# Tuning an antibody Fv against ribosomal protein uS17

The target was uS17, a protein of the small ribosomal subunit, from Candidatus Levybacteria, and the sequence used may cover just one domain of it. The binder was an antibody Fv of 220 residues. All structures and binding outcomes here came from computational prediction, and none was measured in the laboratory.

Target sequence: MDRREFWKMKKIFEGTVTSVKMQKTVVIEIVRKSPHPLYGKLLRRSKKVKADTGDLQLNVGDKVKILETRPISKEKHFRVIEVIK

Starting design: VH: EVQLQESGPSLVKPSQTLSLTCSVTGDSVTSGPWSWIRKFPGNKLEYMGYILNERNILYHPSLKSRISITRDTSKNQYYLQLNSVTTEDTATYYCASDSKGVWGAGTTVTVSS VL: DIVLTQSPATLSVTPGDSVSLSCRASQSVDELLHWYQQKSHESPRLLIKYADNLESGIPSRFSGSGSGTDFTLSINSVETEDFGMYFCQQNWRNPYTFGGGTKLEIK

Predicted complex (target, then binder):
């Protein structure tokens, strides 16, 4: 599964809160590890997205599930739906 | 499999506090969110609130001044307190796992003198 | 408050028919719209989460669609065990709300 199919096929992602400085918005880091096509070593790729917190109160380091939504703002296409642990 | 069971009084007098217990089996109460929902006569449903943990509790705005949802992780239970009840609080009360979509059987509470 | 309006209130069908149940929200709930079934004398059962995600153990004849304000629960070839109440629920904004329900009954 290539990177475009991964993001296109999934509506729910897991990630870690990296910033809570914005009102009702958190920055979530989504990390993917995959083997390098030539060398076989795991490559770490990450993407940071902005997510609406809904009614949740979150801290940096929290593990969360986020749902891809229609754009809430120019940069915010996600909603936090669950805190893991 | 997750199972939820409500327990508490079936009759409460006006102005008293309604206290209900939800016993959870097959999952940890720490894995929330865990909710309370009531069904009024006439079949209208109201989402009363949830607890995920002590930092993340949600209450229906109309109930916020008199509702409390708490948990006891050692007993694997969570609780509803509703203060200052009136006859309008007569309903069937359900506890539920929001993440699993599983509800208890419900307990009917009548508020009457 | 976000009002969820379900239609029709009652749907009378013969087993084998295919049906669609509507849920309309008074404002966008994006995809945070869920469908429940409640049969007589039973607790509610989650069918569809996030508009179109079929819950584990729910028959594939159930499907959901929609986003924003207009949502549909579809049942392909209704079976006798499918009769009962169906309601939608949103958790986009507090207070979380339920629709008034659609009763699916035998014709």
């Amino acid at each position: 599964m290539d990177r475009r199919e991964f993001w296109k096929m999934k509506k729910i992602f897991e990630g870690t809160v990296t910033s809570v400085k914005m009102q009702k918005t958190v920055v979530i880091e989504i990390v993917r590890k995959s083997p390098h096509p030539l060398y076989g070593k795991l490559l770490r790729r990450s993407k940071k997205v902005k997510a609406d917190t809904g009614d949740l109160q979150l801290n940096v380091g929290d593990k969360v599930k986020i749902l891809e939504t229609r754009p809430i703002s120019k940069e915010k296409h996600f909603r936090v739906i669950e805190v893991i642990k | 499999e997750v199972q939820l069971q409500e327990s508490g009084p079936s009759l409460v007098k006006p102005s008293q506090t309604l206290s209900l217990t939800c016993s959870v089996t097959g999952d940890s109460v720490t894995s929330g969110p865990w909710s309370w929902i009531r069904k009024f006569p006439g079949n209208k449903l109201e989402y009363m609130g949830y607890i995920l943990n002590e930092r993340n509790i949600l209450y229906h705005p109309s109930l916020k001044s008199r509702i409390s949802i708490t948990r006891d992780t050692s007993k694997n239970q969570y609780y509803l307190q509703l203060n200052s009840v009136t006859t309008e609080d007569t309903a069937t009360y359900y506890c539920a796992s929001d993440s699993k979509g599983v509800w208890g059987a419900g307990t009917t509470v009548t508020v009457s003198s | 408050d976000i009002v969820l309006t379900q239609s029709p209130a009652t749907l009378s069908v013969t087993p084998g028919d295919s049906v669609s149940l509507s849920c309309r929200a008074s404002q966008s709930v994006d995809e945070l719209l869920h469908w429940y079934q409640q049969k007589s004398h039973e607790s509610p059962r989650l069918l569809i989460k996030y508009a179109d995600n079929l819950e584990s153990g729910i028959p594939s004849r159930f499907s959901g669609s929609g986003s924003g304000t207009d949502f549909t629960l579809s049942i392909n070839s209704v079976e006798t065990e499918d009769f009962g109440m169906y309601f939608c629920q949103q958790n986009w904004r507090n207070p979380y709300t339920f629709g008034g329900g659609t009763k699916l009954e035998i014709k």

Residues are numbered sequentially along each chain, not by an antibody numbering scheme.

In the starting design, the heavy chain bound through CDR-H2. Heavy-chain R55 and N56 hydrogen-bonded to the backbone of target Q57, and R55 also formed a salt bridge with target D62. Heavy-chain L52 and L58 rested on target V83 and D55, respectively.

The light chain used all three CDRs. Light-chain D30 met target T69 and R70, while light-chain E31 and D52 paired with target K11. Light-chain L32 and Y50 covered a patch formed by target I12, L67, R79 and I81. In CDR-L3, light-chain N91 and W92 made backbone hydrogen bonds to target R79, light-chain R93 sat near that same positive charge, and light-chain Y96 hydrogen-bonded to target D55.

Each round tested a substitution on the working design, meaning the best one so far.

Round 1. Heavy-chain N56A ranked worse than the starting design. The asparagine had lain against target Q57 and hydrogen-bonded to its backbone. Alanine has no polar group to make such a bond, which may be why the variant could not be placed reliably on the target.

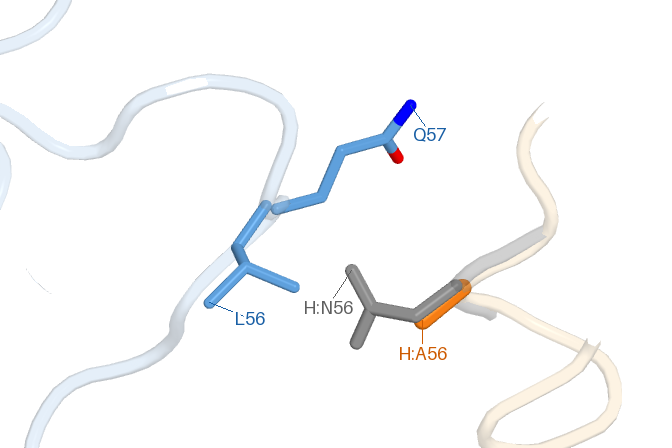
Heavy-chain N56A, laid onto the earlier design's pose near target L56 and Q57, with the old side chain gray, the new one orange and target residues blue. Each close-up shows one of several predicted models, with close polar atoms joined by dashes; the description keeps to bonds found in a majority of the models.

Round 2. Heavy-chain R55T was predicted to bind more weakly. Arginine had reached both the backbone of target Q57 and the carboxylate of target D62. The short, branched threonine probably covered little of that surface, though the pose was too uncertain to tell.

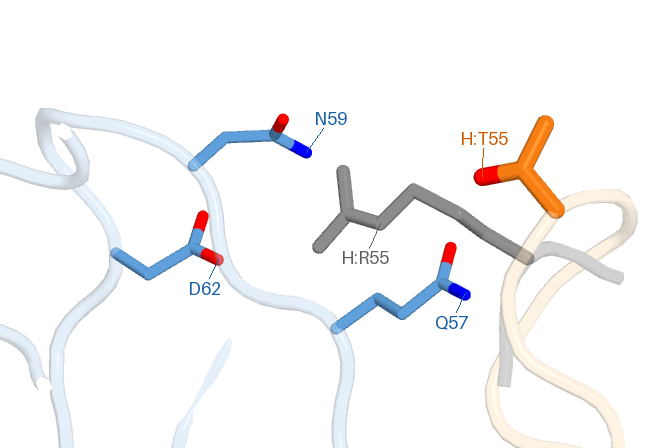
Heavy-chain R55T with target Q57, N59 and D62.

Round 3. Heavy-chain R55D also ranked worse, again without a dependable pose. Besides shortening the side chain, it put a negative charge where arginine had paired with target D62, so repulsion is a plausible contributor. Arginine stayed.

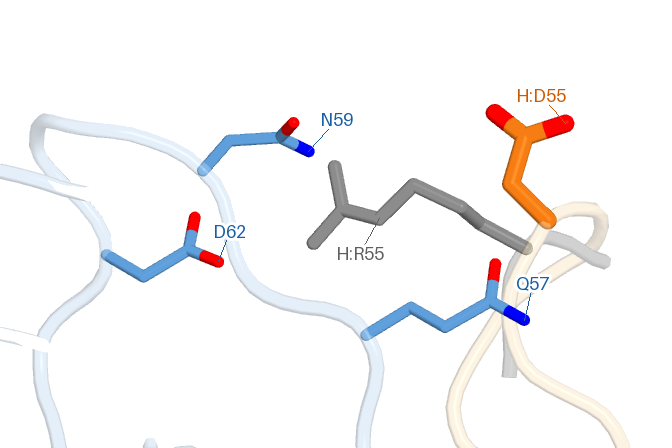
Heavy-chain R55D with target Q57, N59 and D62.

Round 4. Light-chain Y50H left the ranking about level. Tyrosine had covered target I12, L67 and I81, and the smaller histidine ring kept L67 and I81 but lost I12. Elsewhere, light-chain N94 gained a backbone hydrogen bond to target D55. Either ring seemed acceptable on this hydrophobic patch, and tyrosine was retained.

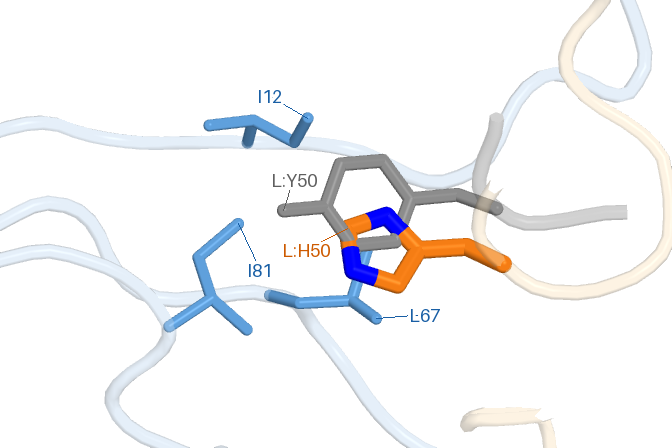
Light-chain Y50H with target I12, L67 and I81.

Round 5. With heavy-chain N56L, predicted binding weakened and the pose became uncertain. Leucine is close to asparagine in size but cannot hydrogen-bond to the backbone of target Q57 through its side chain. Together with the alanine result, this suggested that the site needed the polar amide, and that bulk alone would not do.

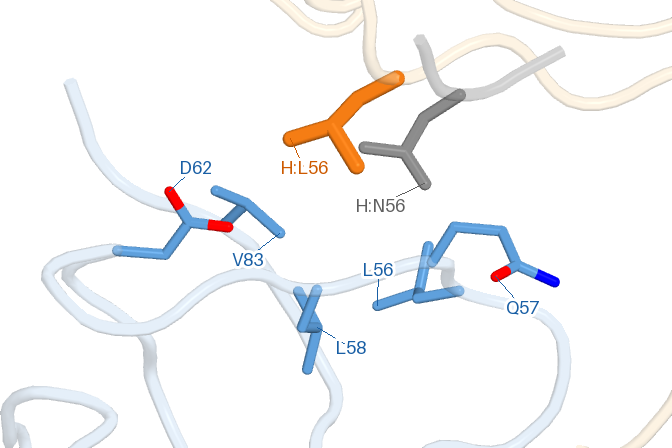
Heavy-chain N56L with target L56, Q57, L58, D62 and V83.

Round 6. Heavy-chain L58E ranked below the working design and gave no trustworthy pose. Leucine had rested against target D55. Glutamate would bring a carboxylate up to that acidic residue, which probably made an uncharged contact repulsive.

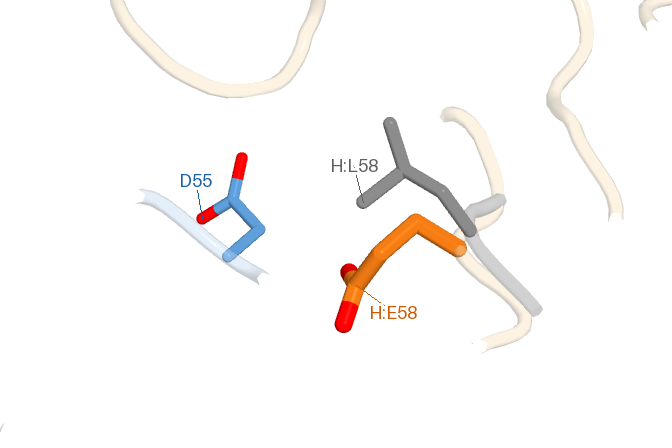
Heavy-chain L58E with target D55.

Round 7. Light-chain W92L was predicted to bind more weakly. Tryptophan had lain across target I72 and R79, with a backbone hydrogen bond to the latter. The variant's placement was unreliable, but leucine likely lacked the broad aromatic face that suits both an isoleucine and an arginine.

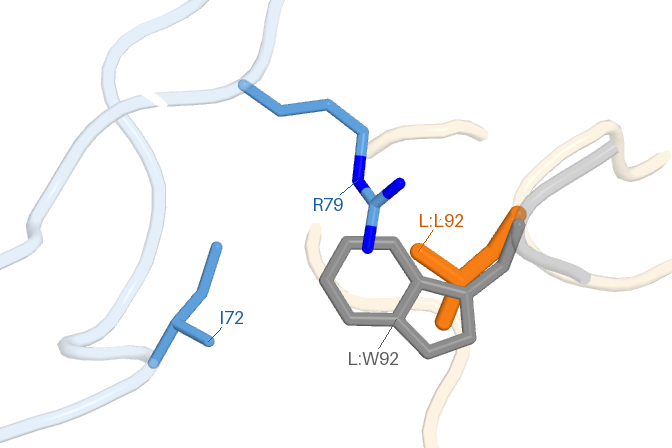
Light-chain W92L with target I72 and R79.

Round 8. Heavy-chain W34R ranked better and became the working design. Neither side chain at this CDR-H1 position touched the target consistently, and light-chain L32 lost its contact with target L67. The contacts did not explain the gain, which may have come indirectly from the antibody's own structure.

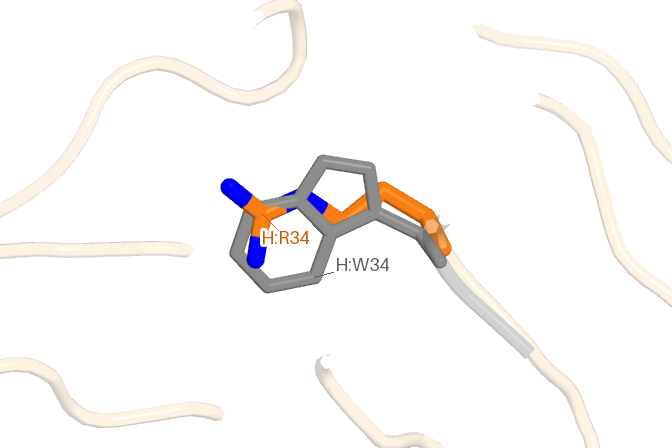
Heavy-chain W34R, with no target residue close enough to be drawn.

Round 9. Heavy-chain N56L, now on the design carrying W34R, ranked far worse. Here the asparagine had leaned on target L56 while still bonding to the backbone of target Q57. Leucine again left the pose unresolved, strengthening the inference that the hydrogen bond mattered.

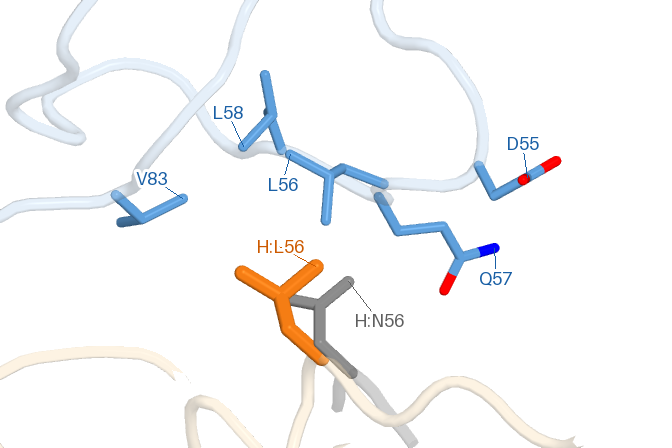
Heavy-chain N56L with target D55, L56, Q57, L58 and V83.

Round 10. Heavy-chain L52V was predicted to bind more weakly. Valine still touched target V83, but the pose shifted. Heavy-chain P33 picked up target E82, while light-chain W92 lost target I72, and both heavy-chain L58 and light-chain Y96 lost target D55. The shorter side chain may have kept its own contact at the cost of pulling others out of register.

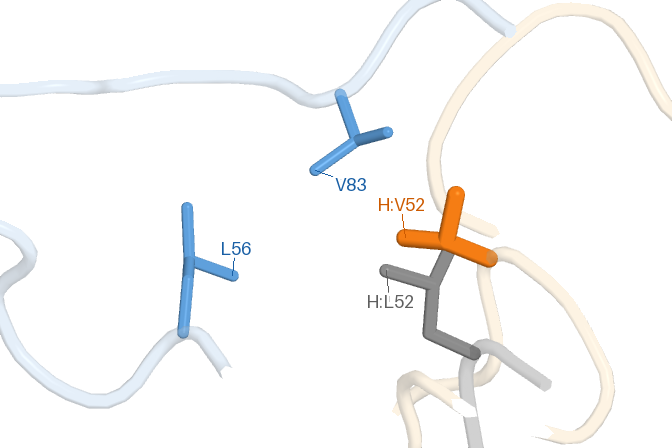
Heavy-chain L52V with target L56 and V83.

Round 11. Light-chain Y96K ranked far worse, with no credible pose. Tyrosine had hydrogen-bonded to target D55. Lysine could in principle pair with an aspartate, but its flexible chain probably could not replace a rigid ring that positions a hydroxyl and often supports the junction between the two antibody chains.

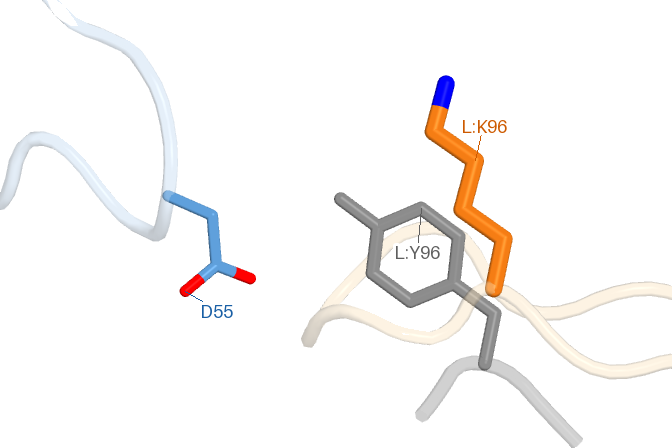
Light-chain Y96K with target D55.

Round 12. Light-chain D30S was predicted to bind more tightly and was carried forward. Aspartate had contacted target T69 and hydrogen-bonded to the backbone of target R70, whereas serine only grazed T69. Meanwhile, light-chain E31 settled onto target T69 and light-chain Y50 gained contact with target L67. A smaller, neutral residue may have let its neighbors seat better.

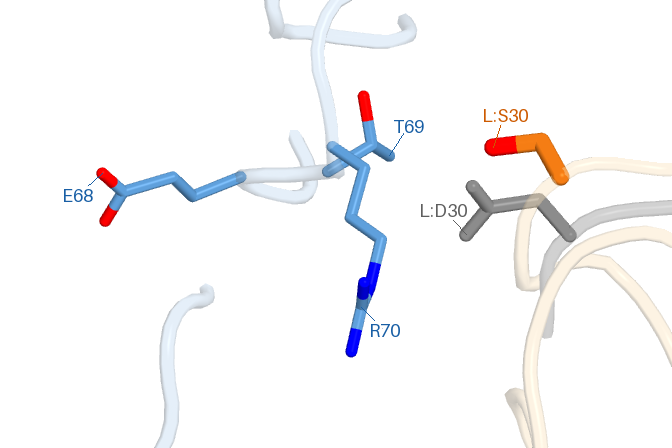
Light-chain D30S with target E68, T69 and R70.

Round 13. Heavy-chain P33F ranked better and joined W34R and D30S in the working design. Proline had made no lasting contact with the target, but phenylalanine reached target L56. Covering that leucine with a hydrophobic ring was the likely source of the gain.

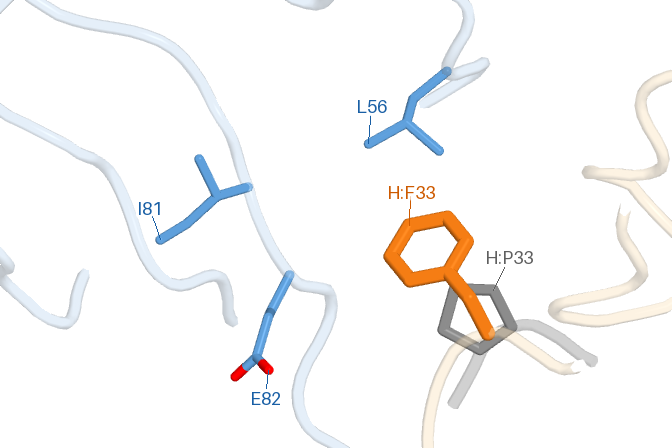
Heavy-chain P33F with target L56, I81 and E82.

Round 14. Light-chain N91S made no appreciable difference to the ranking and was not kept. The hydrogen bond to target R79 survived, as expected for one made through the backbone. Light-chain Y96 lost its bond to target D55 without evident cost, which hinted that the lysine result reflected more than the loss of that bond.

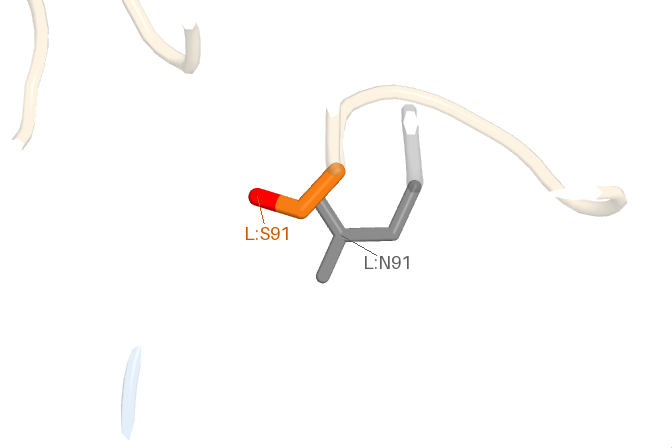
Light-chain N91S, with no target residue close enough to be drawn.

Round 15. Heavy-chain D98T ranked about the same, so aspartate remained. Neither residue at this CDR-H3 position held a contact with the target, consistent with a charge that contributed little to the interface.

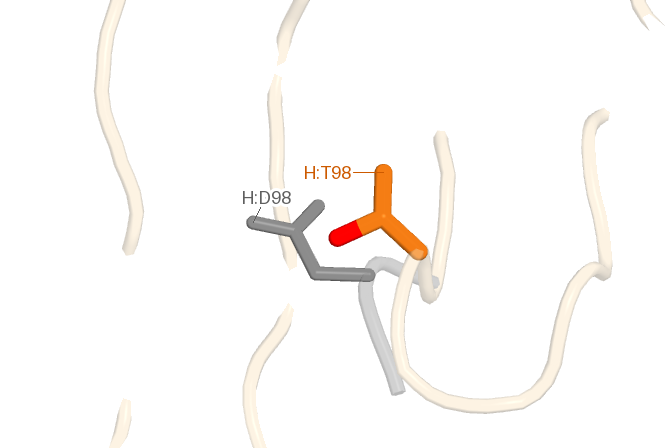
Heavy-chain D98T, with no target residue close enough to be drawn.

Round 16. Heavy-chain R55L left predicted binding essentially unchanged and was not adopted. Leucine gave up the salt bridge to target D62 and the hydrogen bond to target Q57, merely brushing target Q57 and N59. Those bonds were therefore dispensable in this design. Leucine may have suited the site better than threonine or aspartate had, or the substitutions gained since then may have made it more forgiving.

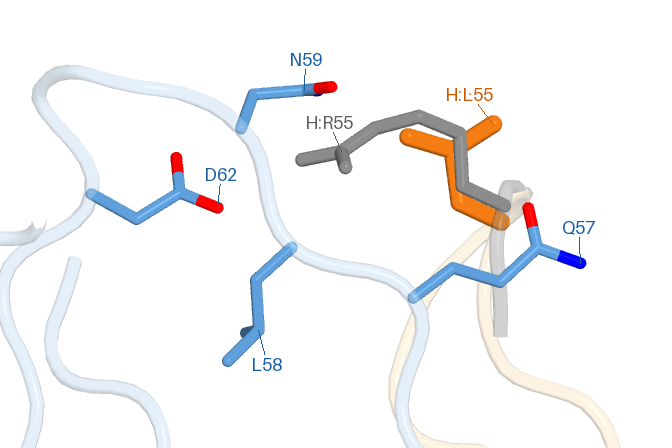
Heavy-chain R55L with target Q57, L58, N59 and D62.

Round 17. Light-chain L32W ranked worse. Leucine had touched only target R79, while tryptophan spread over target L67, T69, R79 and I81, and light-chain W92 gained target T69. However, light-chain E31 lost both target T69 and its bond to the backbone of target R70, and light-chain Y50 lost target I12. The large ring apparently won its contacts by crowding out its neighbors.

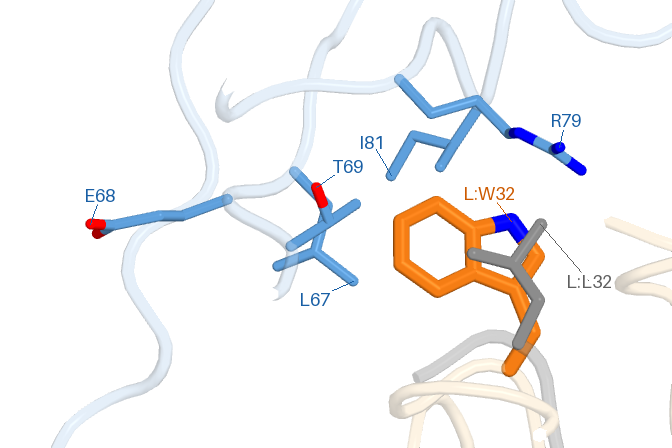
Light-chain L32W with target L67, E68, T69, R79 and I81.

The best design overall was that of round 13, combining heavy-chain P33F/W34R with light-chain D30S. It ranked far better than the starting design, and its interface was predicted with confidence.

Final design: VH: EVQLQESGPSLVKPSQTLSLTCSVTGDSVTSGFRSWIRKFPGNKLEYMGYILNERNILYHPSLKSRISITRDTSKNQYYLQLNSVTTEDTATYYCASDSKGVWGAGTTVTVSS VL: DIVLTQSPATLSVTPGDSVSLSCRASQSVSELLHWYQQKSHESPRLLIKYADNLESGIPSRFSGSGSGTDFTLSINSVETEDFGMYFCQQNWRNPYTFGGGTKLEIK

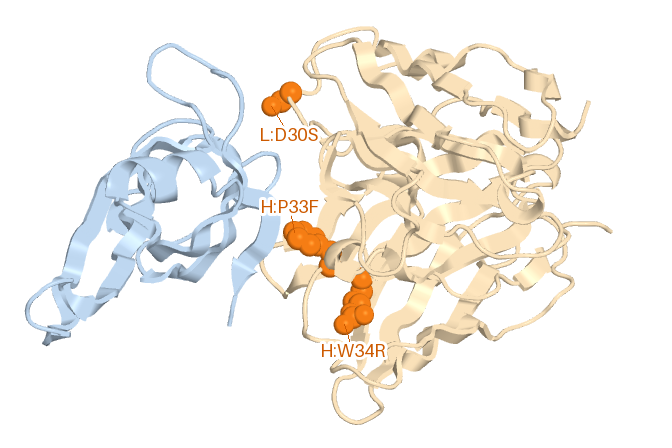
The whole final complex, with the target pale blue, the binder pale orange and the side chains that differ from the start as orange spheres.

Against this target, the predictions favor a heavy chain that grips the loop from target D55 to Q57 and the nearby target V83. That means asparagine at heavy-chain 56 to bond with the loop's backbone, phenylalanine at 33 to cover target L56, and leucines at 52 and 58. Heavy-chain 55 accepted arginine or, in the improved design, leucine. Arginine was preferred to tryptophan at heavy-chain 34, for reasons the contacts did not reveal.

On the light chain, the predictions favor tryptophan at 92 over target I72 and R79, tyrosine at 96 beside target D55, and a ring at 50 on target L67 and I81. They also favor a small serine at 30 and a modest leucine at 32, which appear to leave light-chain E31 room to meet target T69 and R70. The changes to avoid are acidic side chains facing target D55 or D62, nonpolar replacements for heavy-chain N56, shorter residues at heavy-chain 52 or light-chain 92, lysine at light-chain 96, and added bulk that displaces neighboring contacts.